# Tuning a minibinder against HesB

The target is HesB, an Fe-S cluster assembly protein from Amycolatopsis, possibly represented here by a single domain. The site consists mostly of β-strands, bordered by loops and helices, and the binder is an 88-residue miniprotein.

Target sequence: MFTITESAAEAINQLTAAQDVQVRGGLRMTLSGLPEDGAALSVEITSHPAPGDDVVDAAGTQVFLARETRVRLADKILDARKDVNGHFTFLVANPQ

Starting binder: MKKLKLKGVAFELVKNGNGNKLLVYAKFEDDDGDEWIVKFSVDLKSGATIYSAGDIVEDEDLKNAIIEFAEELKEQALELLKELKEKQ

Here is the predicted structure of the unmutated complex.
């Protein structure tokens, strides 16, 4: 089960509010980059999920998982913290 | 605390969906000679970053040093991108 921490949910709430999409928007997670070295996770704020996305609701926020991302993130934890410039940095961690 | 040495970096600007993303691939070497590869993505619209390989570093001090160095590298990459846009 993919889990979202309170810190990550708060980050998403602030990001969606900043883009004026907090009613139906959320953090969309995708894979980007070349497959030879393993694709990198990417995030963006979108106003709605794309067709085929899984929608994860947690703590009053939404995360949209693109089809290929869902398998990669099974049983992972999405966490977030603020960097030194006030931007949010997201991390994926194992529960163990 | 270990010191990290940047061994190499590659950038890829990707246009998709709601805007541009900057993909960064960075290789570090620690004081023991071990190499670490960090992949991260910056959403250029929001500034939000996600690390793809941060869950495999077990040493908390090393993990924090890698993340801190990567955040500094992110700032340098964003500044370079800004300068390139100004020159067209």
């Amino acid at each position: 089960m993919f889990t979202i921490t309170e810190s990550a949910a708060e980050a998403i709430n602030q990001l969606t509010a900043a883009q004026d999409v907090q009613v139906r928007g959320g953090l969309r997670m995708t894979l980007s980059g070349l497959p030879e070295d393993g694709a990198a996770l990417s995030v963006e704020i979108t106003s709605h999920p794309a067709p085929g996305d899984d929608v994860v609701d947690a703590a009053g926020t939404q995360v949209f998982l693109a089809r290929e991302t869902r398998v990669r993130l099974a049983d992972k934890i999405l966490d977030a913290r603020k960097d030194v410039n006030g931007h949010f940095t997201f991390l994926v961690a194992n529960p163990q | 605390m270990k010191k990290l040495k940047l061994k190499g970096v590659a950038f890829e600007l990707v246009k998709n969906g709601n805007g541009n993303k900057l993909l960064v691939y960075a290789k570090f070497e620690d004081d023991d000679g071990d190499e670490w590869i960090v992949k991260f993505s910056v959403d250029l619209k929001s500034g939000a970053t996600i690390y793809s390989a941060g869950d495999i570093v077990e040493d908390e001090d090393l993990k924090n040093a890698i993340i801190e160095f990567a955040e500094e590298l992110k700032e340098q990459a964003l500044e370079l991108l800004k300068e390139l846009k100004e020159k067209q």

At the start, the binder's fourth strand pairs with the target's backbone at Phe88 and Phe90. Its second and third strands lie near target Ser42 and Glu44, and its helix reaches target Arg81 and Asp83. All structures and binding changes here come from a prediction model, and none is measured in the lab.

Each step makes swaps in the incumbent, the best design so far, and is judged against it. Swaps always refer to binder residues.

## 1. Tyr51Phe/Ser52Asp/Ile67Val

On the fourth strand, Tyr51 rests on target Thr89 and pairs with Phe90, while Ser52 hydrogen-bonds to the backbone of target Leu41. On the helix, Ile67 grazes target Arg81 and Leu91. What comes of removing a hydroxyl, adding an acid and trimming the helix residue?

Prediction: Affinity is predicted to increase, and this becomes the incumbent. Phe51 lies against target Leu91, strand pairing extends to Val92, Asp52 forms a salt bridge with target Arg72, and Val67 settles against Arg81 and Leu91. The longer pairing and the new charge pair are both plausible contributors.

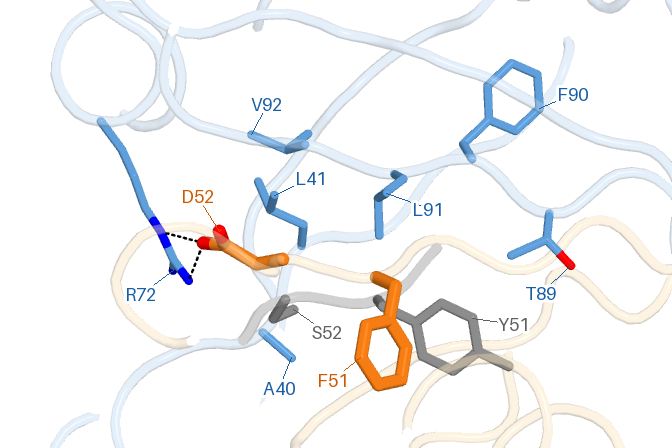
Tyr51Phe and Ser52Asp near target Leu41, Arg72 and Thr89 to Val92, with old side chains gray, new ones orange and target residues blue. Throughout, dashed lines are the polar contacts of just the one model drawn; the text counts only contacts that most of the models share.

## 2. Asp43Glu/Gly54Lys/Lys74Ser

Asp43, on the third strand, touches target Glu44. Loop residue Gly54 bonds through its backbone to target Asn94, and Lys74 on the helix pairs with target Asp83. How does this reshuffling of charges fare?

Prediction: The variant is less likely to bind, by the model, and is dropped. Glu43 still touches target Glu44, Ser74 finds no steady partner, and Lys54 sits near target Arg72. Repulsion between those positive charges may contribute.

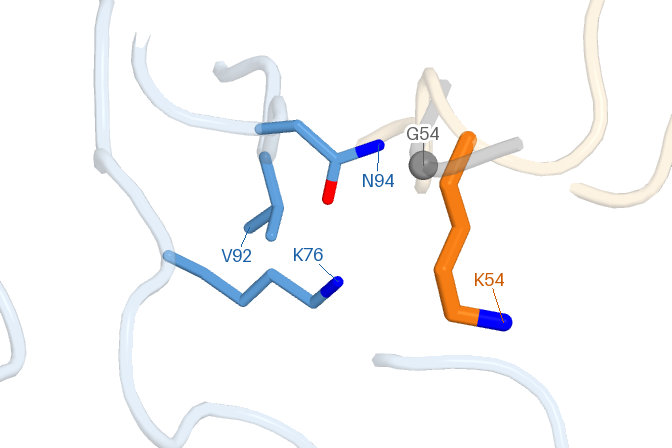
Gly54Lys with target Lys76, Val92 and Asn94.

## 3. Lys21Ile/Thr49Tyr

Lys21, on the second strand, lies against target Ser42 and forms a salt bridge with Glu44. Thr49 pairs with the target backbone at Phe88 and Phe90 and touches Thr89. Do greasier side chains suit these spots?

Prediction: The swaps are predicted to weaken binding, so the incumbent stays. Ile21 only brushes the target, while Tyr49 keeps the pairing and hydrogen-bonds to target Thr89 as binder Glu71 stops doing so. The lost salt bridge may matter, as may replacing strand-friendly threonine.

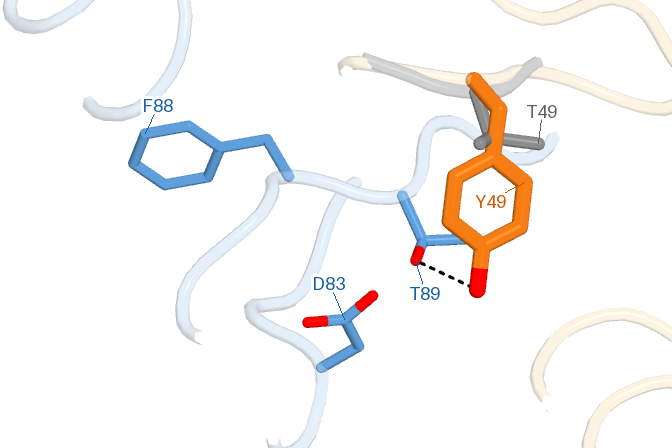
Thr49Tyr with target Asp83, Phe88 and Thr89.

## 4. Asp52Asn/Lys74Gln

Asp52 and Lys74 form salt bridges with target Arg72 and Asp83, respectively. Can neutral amides stand in for them?

Prediction: Predicted affinity decreases, and neither swap is kept. Asn52 still touches target Leu41, and Gln74 bonds to the backbone of target Phe88. Both salt bridges are gone, and either loss could explain the result.

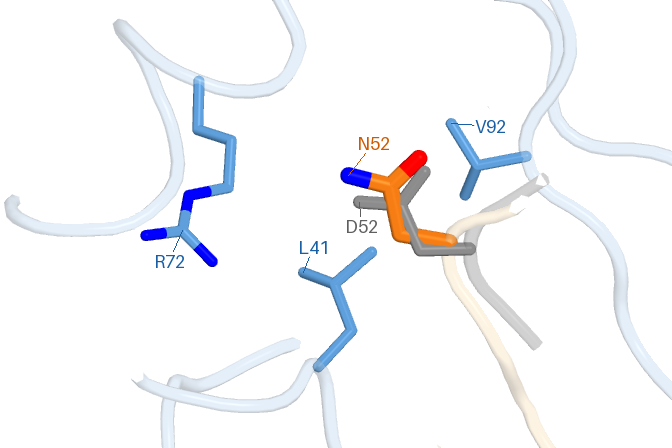
Asp52Asn with target Leu41, Arg72 and Val92.

## 5. Asp52Met/Gly54Leu

Besides pairing with target Arg72, Asp52 touches Leu41, and Gly54 bonds to target Asn94. What do hydrophobic side chains offer here?

Prediction: They are predicted to destabilize the complex and are discarded. Met52 keeps only the contact with target Leu41, and Leu54 skims Leu91 and Val92. Polar bonds appear to be given up for little extra packing.

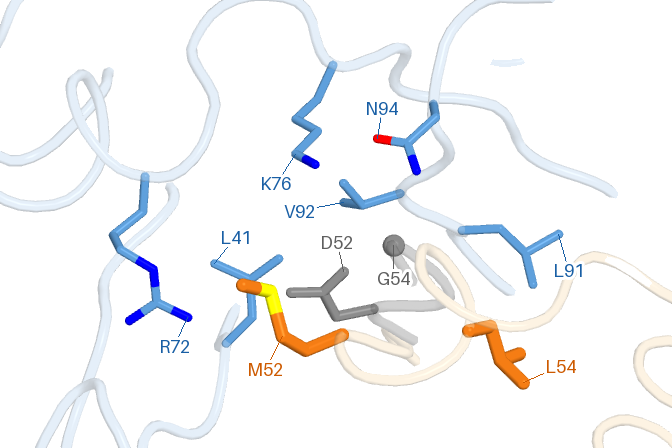
Asp52Met and Gly54Leu with target Leu41, Arg72, Lys76, Leu91, Val92 and Asn94.

## 6. Ile50Tyr/Gly54Ser

Ile50, on the fourth strand, nestles among target Leu41, Ser42, Val43 and Phe90. Gly54 holds its backbone bond to target Asn94. What happens when both grow and gain a hydroxyl?

Prediction: Binding is predicted to weaken greatly, and the incumbent stands. The model cannot place this variant with confidence. Tyrosine may be too bulky and polar for the hydrophobic patch, though losing the glycine could also contribute.

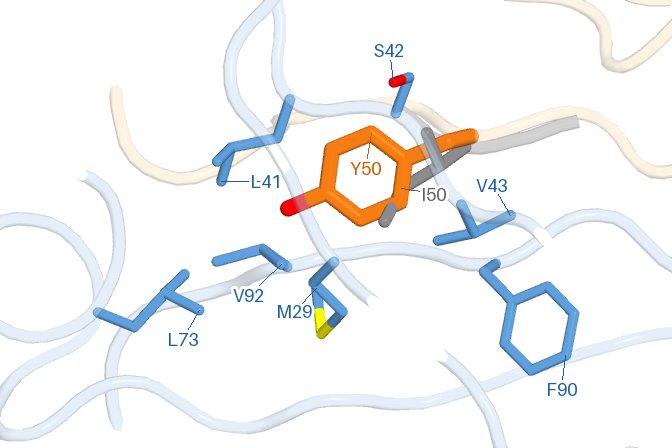
Ile50Tyr with target Met29, Leu41, Ser42, Val43, Leu73, Phe90 and Val92.

## 7. Tyr25Asn/Lys74Asn

Tyr25, on the second strand, grazes target Gly33, and Lys74 pairs with target Asp83. What is the effect of asparagine at both?

Prediction: This design is more likely to bind, by the model, and takes over as incumbent. Asn25 has no lasting contact, and Asn74 only brushes target His87 and Phe88. Elsewhere, binder Phe51 gains target Thr89 and binder Val57 gains Ala93, while Glu71 loses polar bonds. The contacts do not readily explain the gain, but the bridge to target Asp83 appears dispensable.

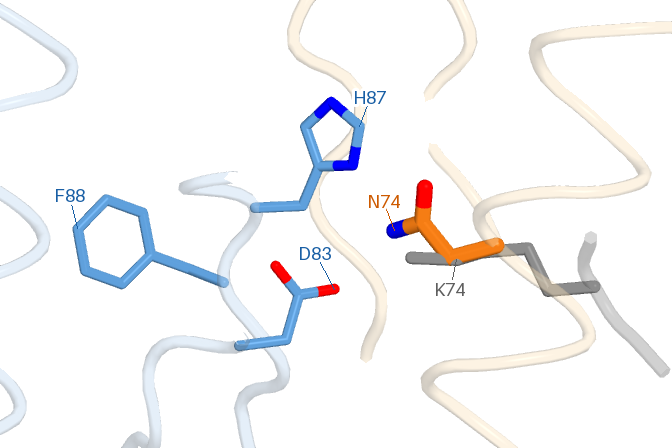
Lys74Asn with target Asp83, His87 and Phe88.

## 8. Asp43Asn/Glu68Asp

Asp43 touches target Val43 and sits close to the likewise negative Glu44. Glu68, on the helix, has no regular partner. What follows from neutralizing one acid and shortening the other?

Prediction: The pair is predicted to stabilize the complex and is carried forward. Asn43 bonds to the backbone of target Val43, and both Asp68 and binder Glu71 form salt bridges with target Arg81. Less repulsion and better charge pairing probably outweigh the loss of Lys21's bridge to target Glu44.

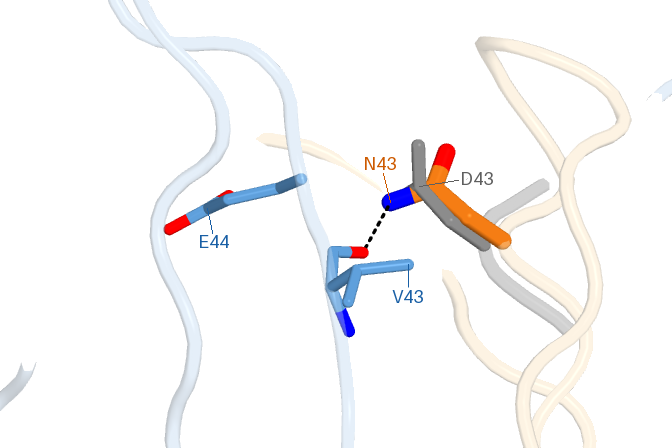
Asp43Asn with target Val43 and Glu44.

## 9. Phe51Lys/Asn64Gln

Phe51 covers target Thr89 and Leu91 and pairs with Phe90 and Val92. Asn64, on the helix, lightly touches target Arg81. How do long, flexible polar side chains do here?

Prediction: Predicted affinity decreases sharply, and the swaps are dropped. No reliable bound arrangement emerges. The likelier cause is a charge replacing the ring over target Leu91, although Gln64 is not tested separately.

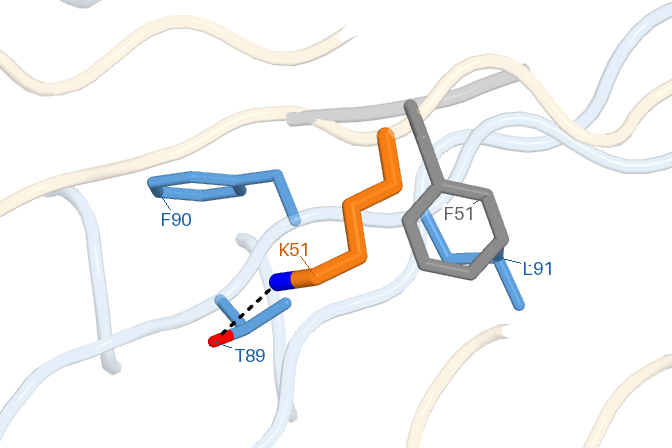
Phe51Lys with target Thr89, Phe90 and Leu91.

## 10. Lys39Glu/Ala48Pro/Lys63Ala

Lys39, on the third strand, bonds to the backbone of target Asp37 and touches Gly38 and Ala40. Ala48, on the fourth, rests on target Phe90, and Lys63, on the helix, on Leu91. What do a charge reversal, a proline and a truncation do together?

Prediction: The variant is far less likely to bind, by the model, and is set aside. Its position on the target is uncertain. Glutamate cannot donate lysine's hydrogen bond, proline may distort the strand, and alanine offers less packing, so any could be responsible.

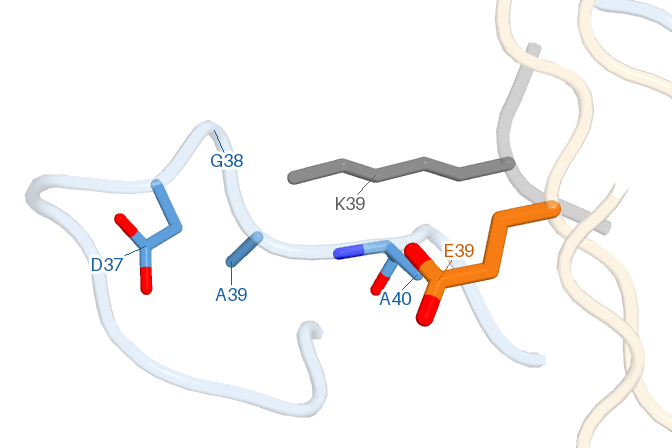
Lys39Glu, laid onto the earlier design's pose, with target Asp37, Gly38, Ala39 and Ala40.

## 11. Asn43Tyr/Thr49Ile

Asn43 bonds to the backbone of target Val43, and Thr49 pairs with target Phe88 and Phe90. Are larger, less polar residues a match for these strand positions?

Prediction: They are predicted to destabilize the complex severely, leaving the incumbent in place. The model finds no convincing way to dock the variant. Tyrosine may crowd the space where asparagine bonds, and isoleucine lacks threonine's hydroxyl, but neither effect is isolated.

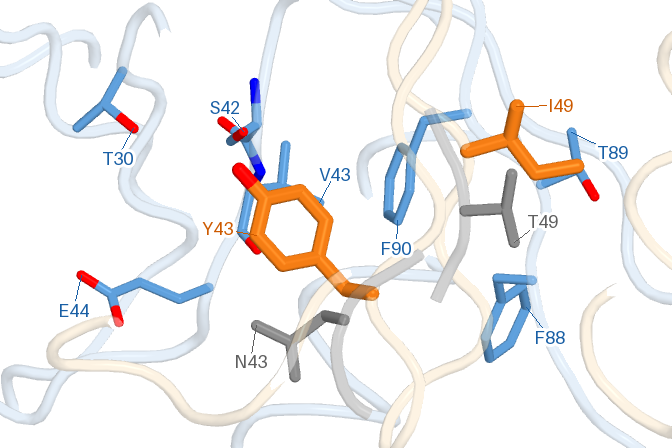
Thr49Ile and Asn43Tyr, laid onto the earlier design's pose, with target Thr30, Ser42 to Glu44 and Phe88 to Phe90.

## 12. Lys45Ser/Ser46Val

In the loop before the fourth strand, Lys45 skims target Gln19, and Ser46 skims Leu15 and Gln19. Do swaps at such light contacts matter?

Prediction: They are predicted to strengthen binding, giving a new incumbent. Ser45 makes no steady contact, and Val46 lightly touches target Leu15, Gln19 and Ile45. Farther along, binder Ala53 meets target Leu91 and binder Gly54 pairs with Val92. Valine may suit this partly hydrophobic spot, or the loop may seat the strand better.

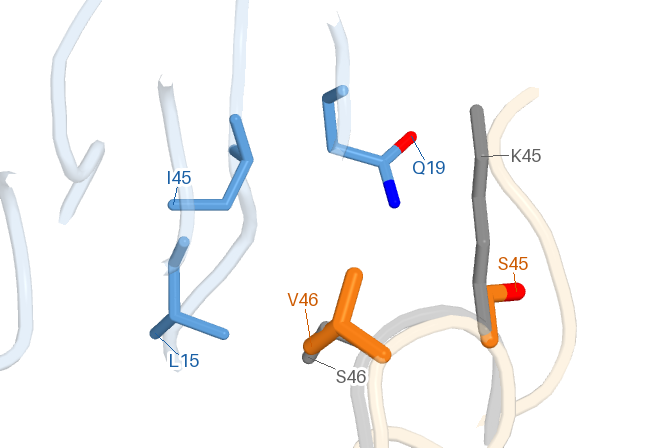
Ser46Val and Lys45Ser with target Leu15, Gln19 and Ile45.

## 13. Thr49Ser/Asp52Asn/Gly54Ala

Thr49 pairs with target Phe88 and Phe90, Asp52 bridges to Arg72, and Gly54 pairs with Val92 and Asn94. How much do three conservative swaps change?

Prediction: Predicted affinity decreases steeply, so none is kept. Ser49 preserves its pairing, but Asn52 loses the salt bridge. Ala54 touches target Lys76 and Ala93, while both it and binder Asp55 lose hold of Asn94. Every step replacing Asp52 or Gly54 so far fares worse, suggesting that the charge and glycine's backbone freedom are useful.

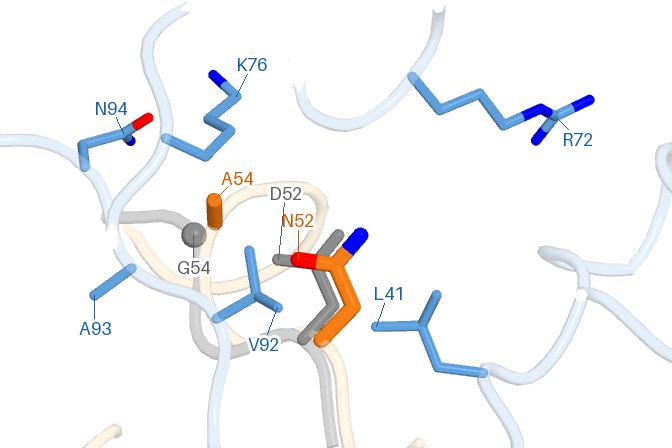
Gly54Ala and Asp52Asn with target Leu41, Arg72, Lys76 and Val92 to Asn94.

## 14. Phe51Tyr/Glu58Arg/Glu71Arg

Phe51 covers target Thr89 and Leu91, and loop residue Glu58 grazes target Gln96. On the helix, Glu71 bridges to target Arg81 and touches Asp83. What results from restoring the tyrosine and reversing two charges?

Prediction: The swaps are predicted to weaken binding substantially and are dropped. Tyr51 keeps the same contacts, Arg58 has none that last, and Arg71 still touches target Asp83. Target Arg81 loses its bridges to binder positions 68 and 71 and now has binder Lys63 nearby, which points to unfavorable charge around the helix.

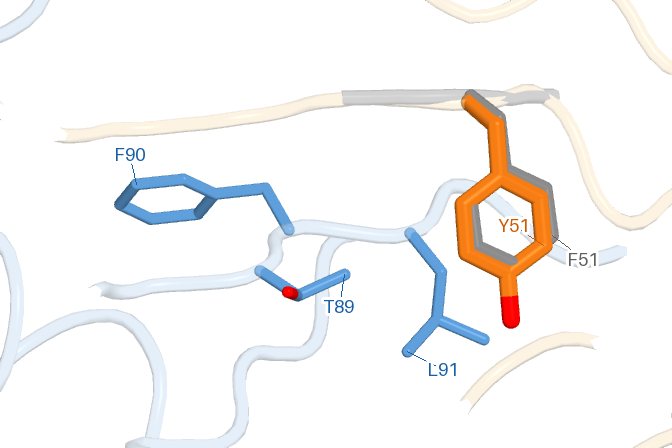
Phe51Tyr with target Thr89, Phe90 and Leu91.

## 15. Gly19Asn/Asn74Gln

The binder's Gly19, in a loop, has no steady contact, and Asn74 only brushes target His87 and Phe88. What does extra reach do at each?

Prediction: Predicted affinity increases, and the variant becomes the incumbent. Asn19 lies against target Glu44 and hydrogen-bonds to it, while Gln74 bonds to the backbone of target Phe88. Both bonds may help. Gln74 also appears in step 4, so the setback there may owe more to losing Asp52.

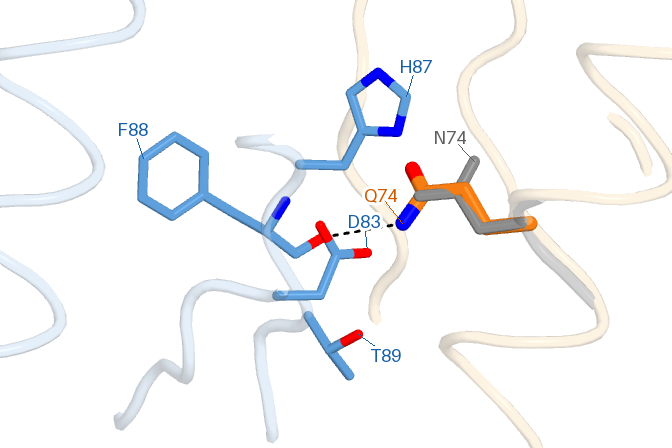
Asn74Gln with target Asp83, His87, Phe88 and Thr89.

## 16. Glu58Arg/Glu75Met

Glu58 rests against target Gln96, and Glu75, on the helix, hydrogen-bonds to target Asn85. What are these two acids worth?

Prediction: Predicted affinity is essentially unchanged, and the incumbent is retained. Arg58 loses contact and Met75 only grazes target Asn85, while binder Gln74 gains packing against His87. These outer contacts seem to count for little, which also makes Glu58Arg an unlikely main cause in step 14.

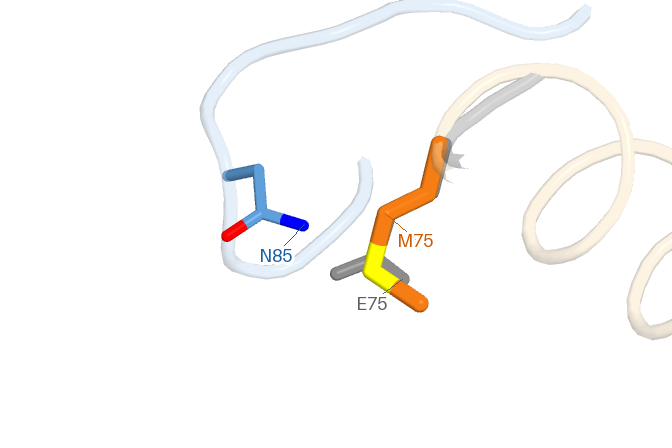
Glu75Met with target Asn85.

## 17. Asn43Ile/Val57Phe

Asn43 bonds to the backbone of target Val43, and loop residue Val57 touches target Ala93 and Gln96. Is more hydrophobic surface useful here?

Prediction: This design is much less likely to bind, by the model, and is discarded. Ile43 touches target Val43 without a hydrogen bond, Phe57 keeps only Ala93, and binder Ser41 loses target Ser42. Together with steps 8 and 11, this suggests that position 43 prefers a small, neutral hydrogen-bonding group.

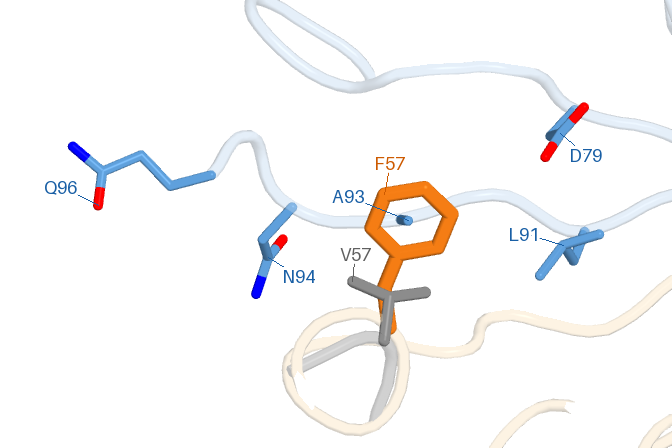
Val57Phe with target Asp79, Leu91, Ala93, Asn94 and Gln96.

## 18. Thr49Ser/Asp55Glu

Thr49 pairs with target Phe88 and Phe90, and loop residue Asp55 hydrogen-bonds to target Asn94. What if one loses a carbon and the other gains one?

Prediction: The change is predicted to destabilize the complex markedly and is not kept. Ser49 stays paired and bonds to target Thr89, but Glu55 has no steady partner. Neighboring binder residues also let go of target Leu91, Ala93 and Asn94. The longer acid may unseat the loop, and serine may support the strand less well.

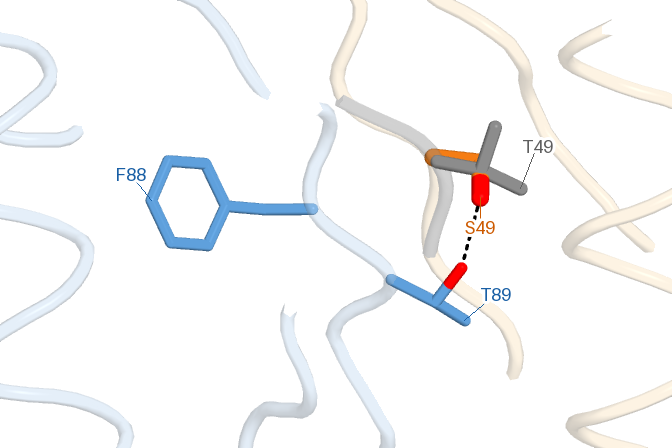
Thr49Ser with target Phe88 and Thr89.

## 19. Asp55Gln/Val67Glu

Asp55 bonds to target Asn94, and Val67 sits against target Arg81 and Thr89. How do an amide in the loop and another acid on the helix fare?

Prediction: Binding is predicted to weaken considerably, so the incumbent stays. Glu67 forms a salt bridge with target Arg81 but gives up valine's packing. Gln55 and binder Gly54 both lose target Asn94. As in step 18, a longer residue at 55 accompanies a loosened loop, which the new bridge apparently cannot offset.

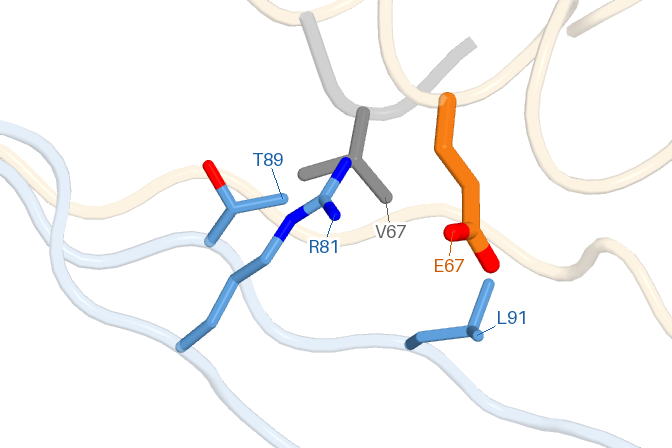
Val67Glu with target Arg81, Thr89 and Leu91.

## What HesB wants from a binder

The best design is the incumbent from step 15. It has a confidently modelled interface and is far more likely to bind than the starting design, by the model.

Final binder: MKKLKLKGVAFELVKNGNNNKLLVNAKFEDDDGDEWIVKFSVNLSVGATIFDAGDIVEDEDLKNAIVDFAEELQEQALELLKELKEKQ

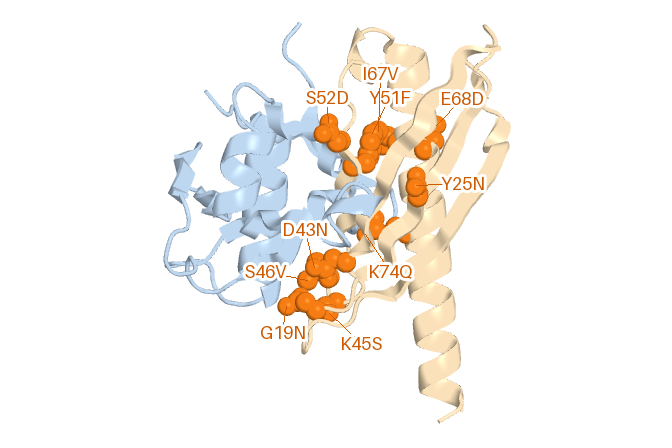
The final complex, with the target pale blue, the binder pale orange and side chains that differ from the start as orange spheres.

Because swaps come in groups, preferences at single positions are inferences. The predictions favor a binder strand and adjoining loops, positions 47 to 54, that pair with the target's backbone from Phe88 to Asn94. Along this stretch they favor threonine at 49, isoleucine at 50 against target Leu41, Val43 and Phe90, and phenylalanine at 51 over target Thr89 and Leu91. Aspartate at 52 meets target Arg72, and glycine at 54 and aspartate at 55 hold target Asn94.

On the binder's helix, the predictions favor valine at 67 and acids at 68 and 71 around target Arg81, with a neutral amide at 74 near Phe88. Near target Glu44, they favor asparagine at binder positions 19 and 43. Serine and valine appear to suit 45 and 46, while 58 and 75 seem tolerant.

The predictions argue against bulk at 43, 50 and 57, any of the tested side chains at 54, longer ones at 55, and positive charge at 51 or facing target Arg81. Proline in the pairing strand and charge reversal at 39 are also suspect. New contacts at the margins seem worthwhile only when the strand pairing and the loop after it stay seated.